# Fitting a minibinder to the ribonuclease P protein

How can a small protein cover exposed aromatic and aliphatic side chains while also accommodating the charged and polar groups around them? That is the problem at this site on the ribonuclease P protein component from Thermodesulfobacteriota, faced here by a 94-residue minibinder.

Target sequence: MKKEGLSSKERLRKDEEFQAVFREGKKVWIDAILLIIYKPNDFNYRRLGIIVSKKIKKATQRNRVKRLIREFFRRNKDLFPENCDIIIIPHPNLLNFKYRDFVGVVKEKLLSLRKIETSSHDKKIDN

Starting binder: PEELERKLEKIREHGSPDAEEIAEELEKILKLALRAGGKNEEVYRELKEAKDRNVERLEKKLERKKSIKEWIKGVDLVLDVREFVEALADYILQ

All structures, and all gains or losses in binding, are computed rather than measured. Each variant is made from and compared with the reference, meaning the best design so far. Target residues are always labelled as such; all others belong to the binder.

## Helix 4 and the neighbouring loop

Does K65A/I72L/D76N/E83I hurt binding? Yes, predicted binding falls sharply. In the reference, I72 rests on target I51 and S53, D76 hydrogen-bonds to that serine, E83 lies against target A32, and K65 grazes target R23. The variant cannot be placed reliably, and no single mutation can be blamed.

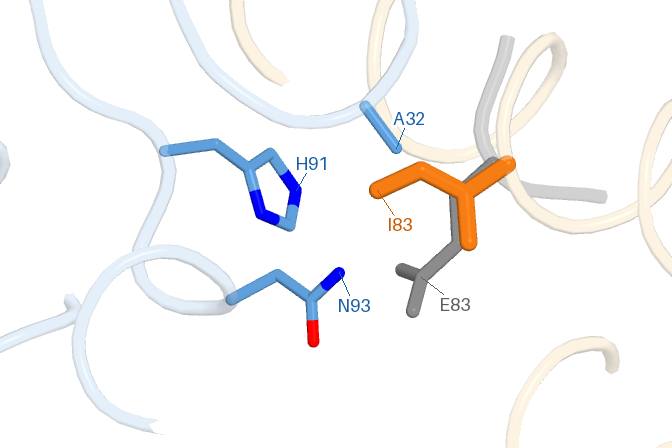
E83I beside target A32, H91 and N93, with the old side chain gray, the new one orange and target residues blue. Throughout, dashed lines are the polar contacts of just the one model drawn; the text counts only contacts that most of the models share.

Should K65N/W71Y/V75L/E86I bind worse than the reference? Yes, it is predicted to be far worse. Besides altering the loop, it changes W71, which meets target F22; V75, which sits among target W29, L35 and I89; and E86, which hydrogen-bonds to the backbone of target A32. Their separate effects are unresolved, and the variant's placement is uncertain.

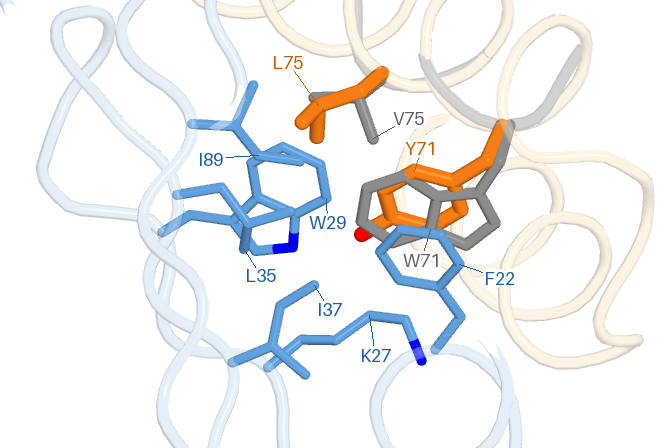
W71Y and V75L, laid onto the earlier design's pose, with target F22, K27, W29, L35, I37 and I89.

## Where helices 3 and 4 meet the target's strands

How would binding shift with E63L? It would likely weaken. E63, on helix 3, only brushes target R23 and K27, and the variant yields no dependable structure. A large nonpolar group may be poorly suited to this positively charged edge.

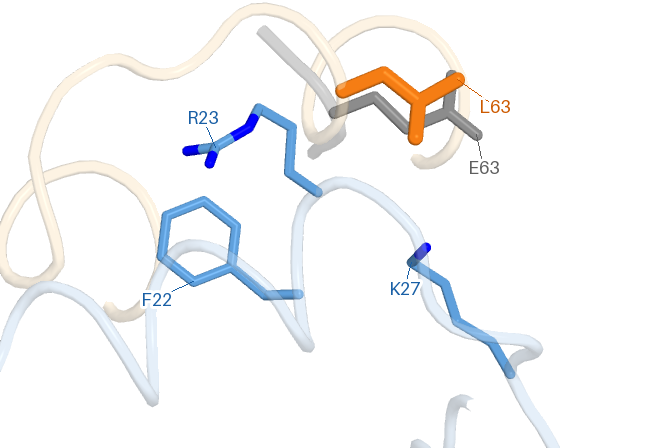
E63L near target F22, R23 and K27.

Does I72F weaken binding? Yes, the predicted loss is large. I72 lies against target I51 and S53, where a rigid phenyl ring plausibly has too little room, although no trustworthy model shows the clash.

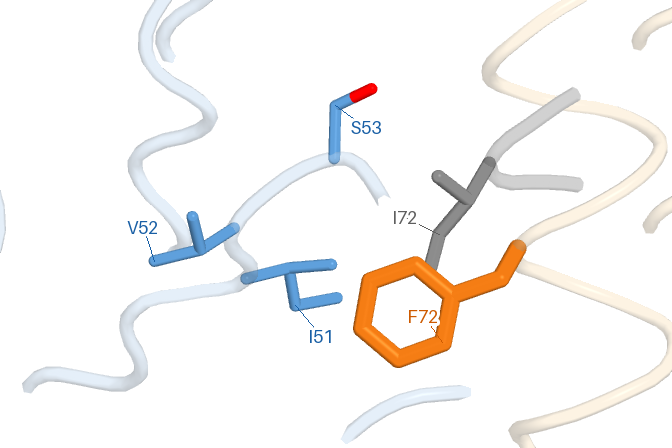
I72F with target I51, V52 and S53.

What would you expect E59M to do to binding? Probably weaken it. E59 both leans on target W29 and hydrogen-bonds to it. The new contacts are uncertain, but methionine is a poor acceptor for the indole NH, which may explain the loss.

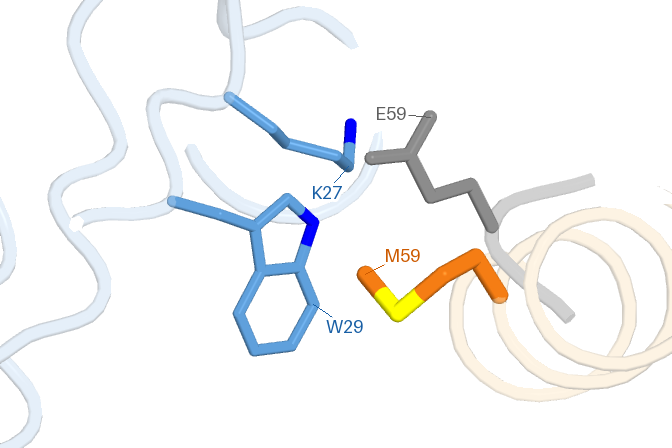
E59M beside target K27 and W29.

Does K66E hurt binding? Yes, it is predicted to. This loop lysine makes only glancing contact with target Q19 and R23. A negative charge near arginine might seem attractive, but the variant finds no convincing placement, and the contacts do not explain the result.

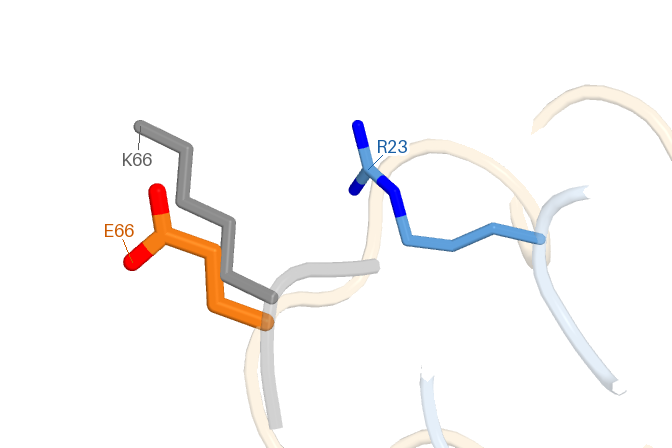
K66E near target R23.

Should R82K bind worse than the reference? Yes, weaker binding is expected. R82 lies against target W29 and hydrogen-bonds to the backbone of target D31. Lysine's position is unresolved; it keeps the charge but may lack the reach and flat guanidinium group that suit this spot.

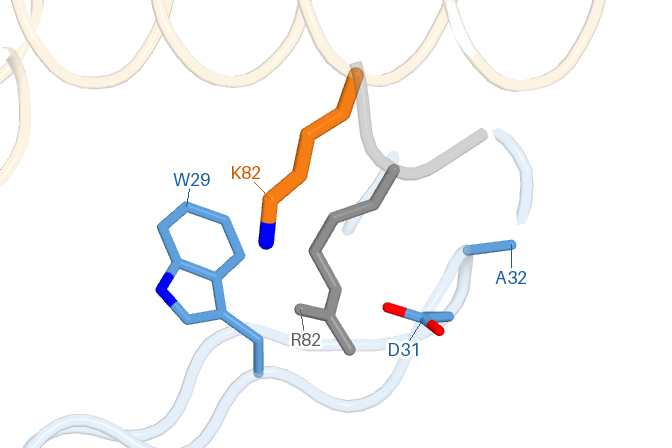
R82K with target W29, D31 and A32.

How would binding shift if the binder took on V75W? It would likely weaken. V75 nestles among target W29, L35 and I89. Tryptophan is also hydrophobic but presumably too bulky for that space, and no clear binding arrangement emerges.

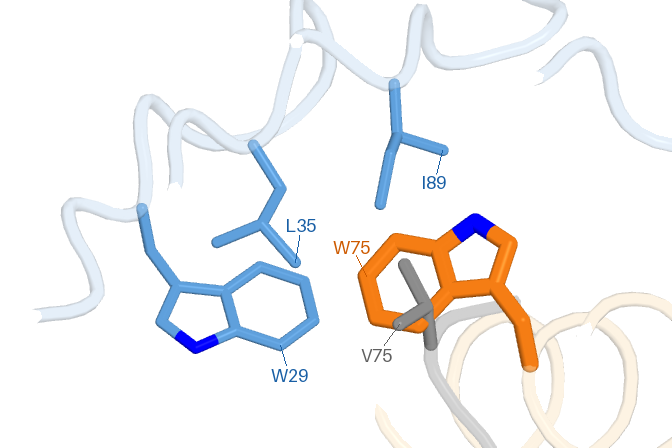
V75W among target W29, L35 and I89.

Does W71Y weaken binding? No, it greatly strengthens predicted binding and becomes the reference. Tryptophan contacts target F22, whereas tyrosine also reaches target I37 and I89, and neighbouring I72 gains contact with target I89. The smaller ring seems to let helix 4 settle against the strands. The earlier loss with K65N/W71Y/V75L/E86I therefore probably arises from the accompanying mutations.

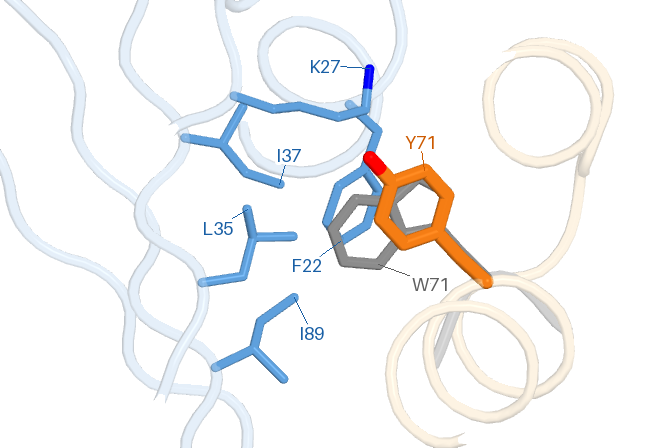
W71Y with target F22, K27, L35, I37 and I89.

## The polar rim and the hydrophobic centre

What should D80E do to binding, if anything? Probably weaken it. Both acids form a salt bridge with target K55 and a hydrogen bond with target H91. Glutamate adds packing against that histidine, and E83 gains a hydrogen bond to it. These contacts do not explain the loss, though a longer side chain may cost more to hold still.

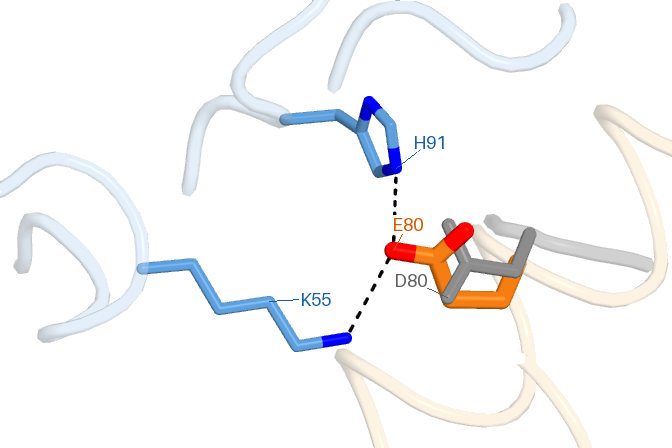
D80E beside target K55 and H91.

Does E59I hurt binding? Yes, severely, according to the prediction. In this reference E59 rests against target W29, while the isoleucine variant has no reliable placement. Together with E59M, this suggests that the position needs a polar group despite its aromatic neighbour.

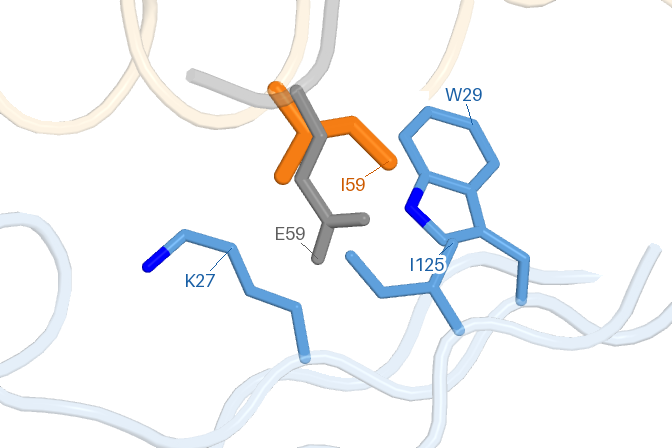
E59I with target K27, W29 and I125.

Should I72V bind worse than the reference? No, it is predicted to bind better, and it is carried forward with Y71. Valine keeps the contacts with target I51, S53 and I89. Those contacts alone do not explain the gain, but removing one carbon may relieve crowding.

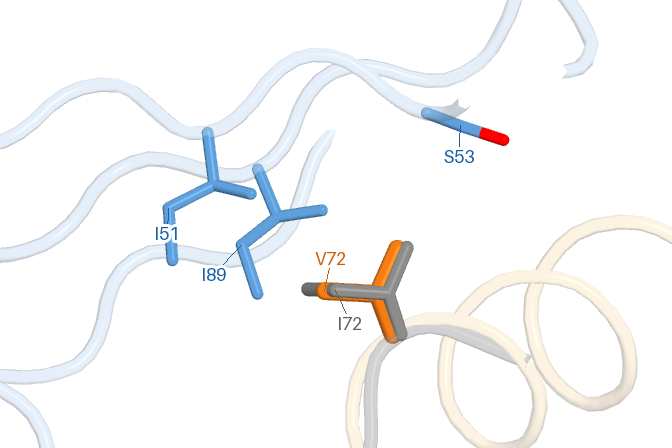
I72V against target I51, S53 and I89.

How would binding respond to E63A? It would probably not shift, so the reference stays. E63 now forms a salt bridge with target K27, whereas alanine makes no lasting contact. That bridge appears dispensable, so the earlier E63L penalty may owe more to adding leucine than to removing charge.

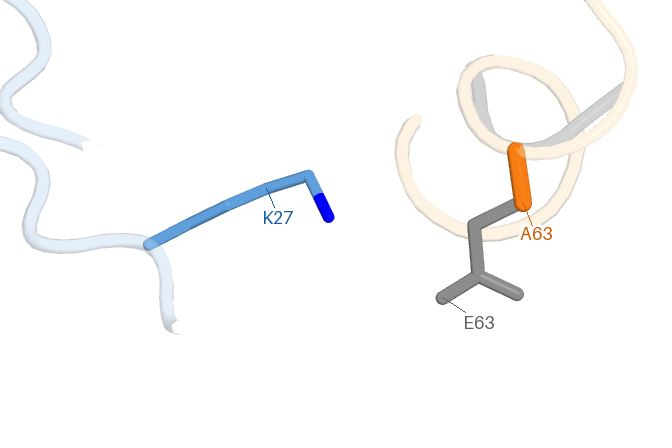
E63A near target K27.

Does I68M/L79F/E83D/E86R weaken binding? Yes, computed binding drops. M68 adds target I51 to its contacts, and F79 adds target I33, L35 and P90. However, D83 gives up the hydrogen bond to target N93, R86 loses the one to the backbone of target A32, and L62 parts from target W29. The extra packing may not repay these losses, but no mutation is tested alone.

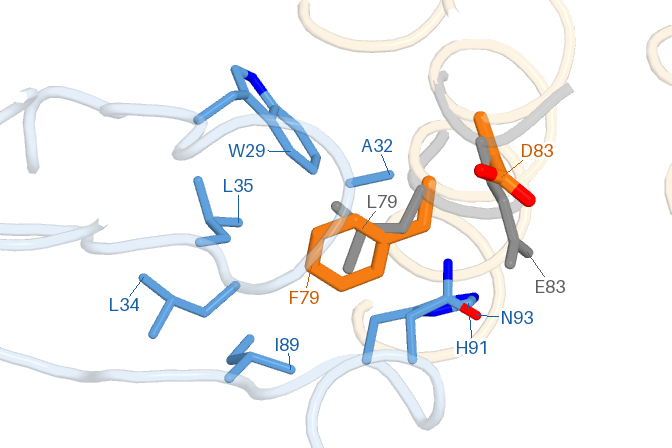
L79F and E83D with target W29, A32, L34, L35, I89, H91 and N93.

What would you expect from V72L? Probably much weaker binding. Leucine still touches target I51 and I89 but loses target S53, and Y71 separates from target I89. Leucine branches farther from the backbone than valine or isoleucine and may prop the helix away, consistent with the poor result for phenylalanine.

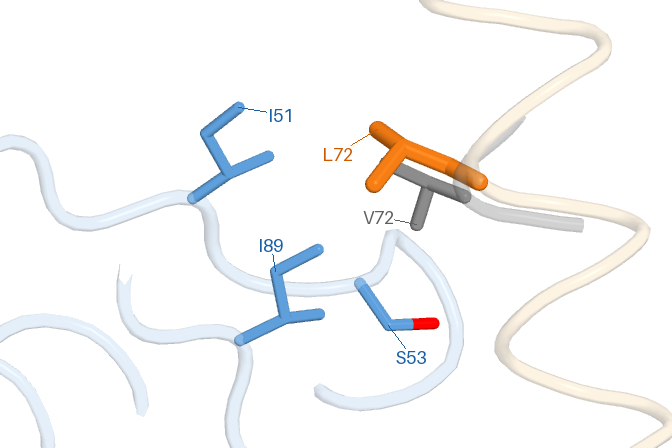
V72L against target I51, S53 and I89.

## Around target W29 and the flanking charges

Does I68P/K69R/R82K/E86N hurt binding? No, predicted binding is essentially unchanged, and the reference stays. P68 loses target F18, R69 keeps a positive charge near target K54, and K82 loses the backbone hydrogen bond to target D31. N86 replaces repulsion from that aspartate with a hydrogen bond. Since R82K alone is unfavourable in the starting design, gains and losses may cancel here.

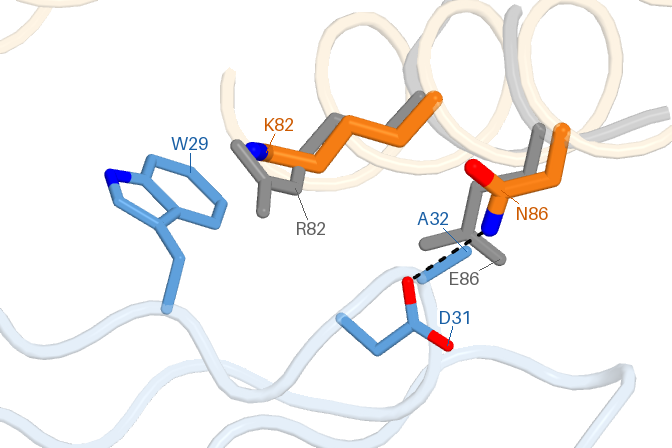
R82K and E86N with target W29, D31 and A32.

Should V75F bind worse than the reference? Yes, far worse in the prediction, with no dependable model of the complex. As with tryptophan, an aromatic ring probably overfills the space that valine occupies between target W29, L35 and I89.

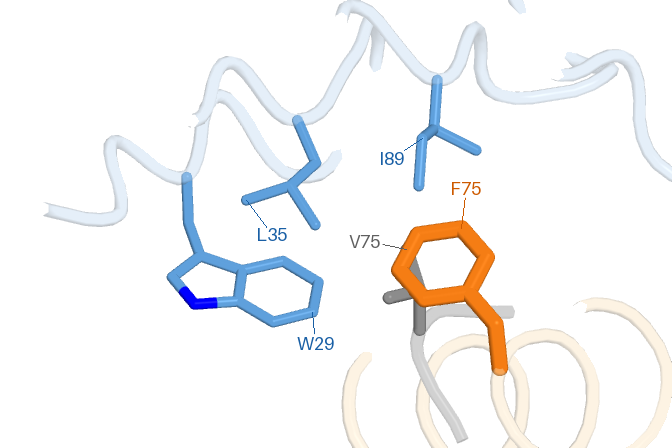
V75F among target W29, L35 and I89.

How would binding shift with E59D/E63Q/K69S/E86N? It would probably strengthen, and this variant becomes the reference. D59 keeps the hydrogen bond to target W29 and takes over the salt bridge to target K27, which Q63 relinquishes. S69 removes a positive charge near target K54, while N86 removes a negative one near target D31 and hydrogen-bonds to it. Reduced repulsion is a plausible cause, though the credit cannot be divided.

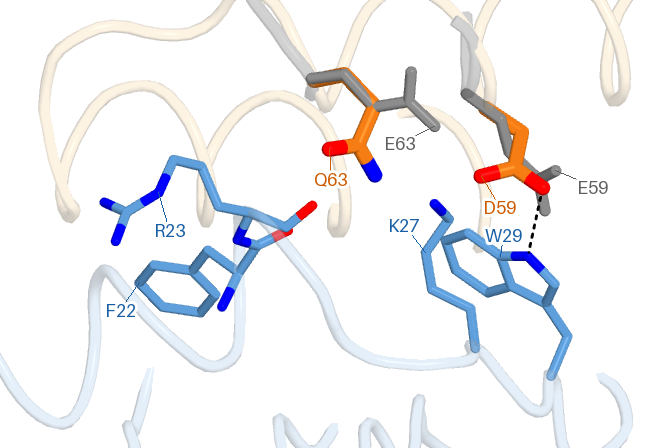
E59D and E63Q with target F22, R23, K27 and W29.

Does D59T weaken binding? No, modelled binding looks unaffected, and D59 is retained. Threonine loses the salt bridge to target K27 but still touches target W29 and hydrogen-bonds to it. Hydrogen-bonding ability thus seems to matter more here than charge.

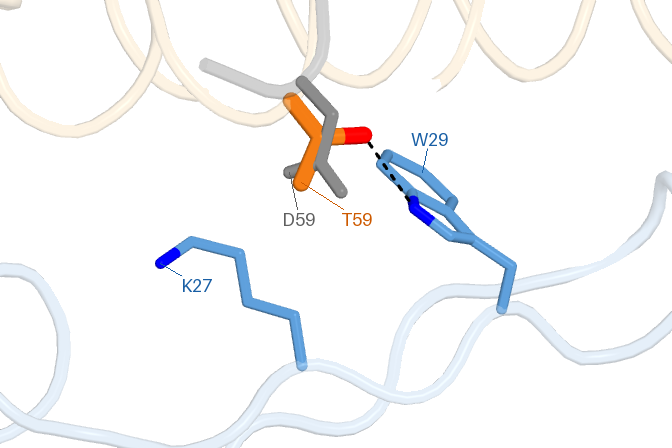
D59T beside target K27 and W29.

## The whole interface

The best design carries E59D/E63Q/K69S/W71Y/I72V/E86N. Its interface is modelled with confidence, and it is predicted to bind far better than the start.

Final binder: PEELERKLEKIREHGSPDAEEIAEELEKILKLALRAGGKNEEVYRELKEAKDRNVERLDKKLQRKKSISEYVKGVDLVLDVREFVNALADYILQ

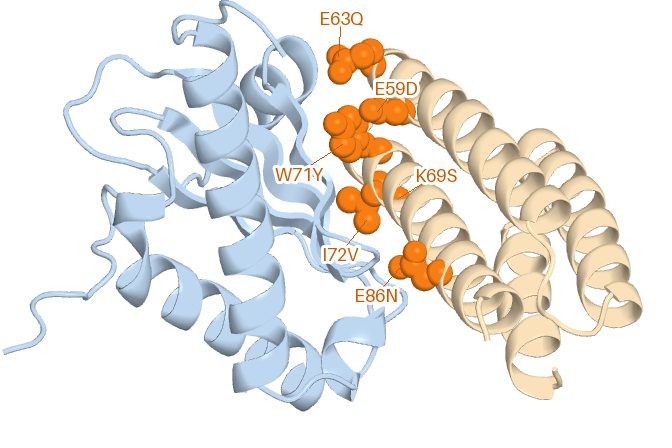
The final complex, with the target pale blue, the binder pale orange and side chains that differ from the start as orange spheres.

The predictions favor a closely fitted centre on helix 4: tyrosine at 71 against target F22, I37 and I89, with compact valines at 72 and 75. Around it, the preferred model places L79 against target W29 and H91, while D76, D80, R82 and E83 make polar contacts. Aspartate is favored over glutamate at 80, and arginine over lysine at 82 when changed alone.

On helix 3, position 59 fares best with a polar side chain able to hydrogen-bond to target W29. Neutral residues at 69 and 86 appear to suit target K54 and D31, though that evidence comes only from combined mutations. The predictions argue against extra bulk at 72 or 75, large nonpolar residues at 59 or 63, and glutamate at 66.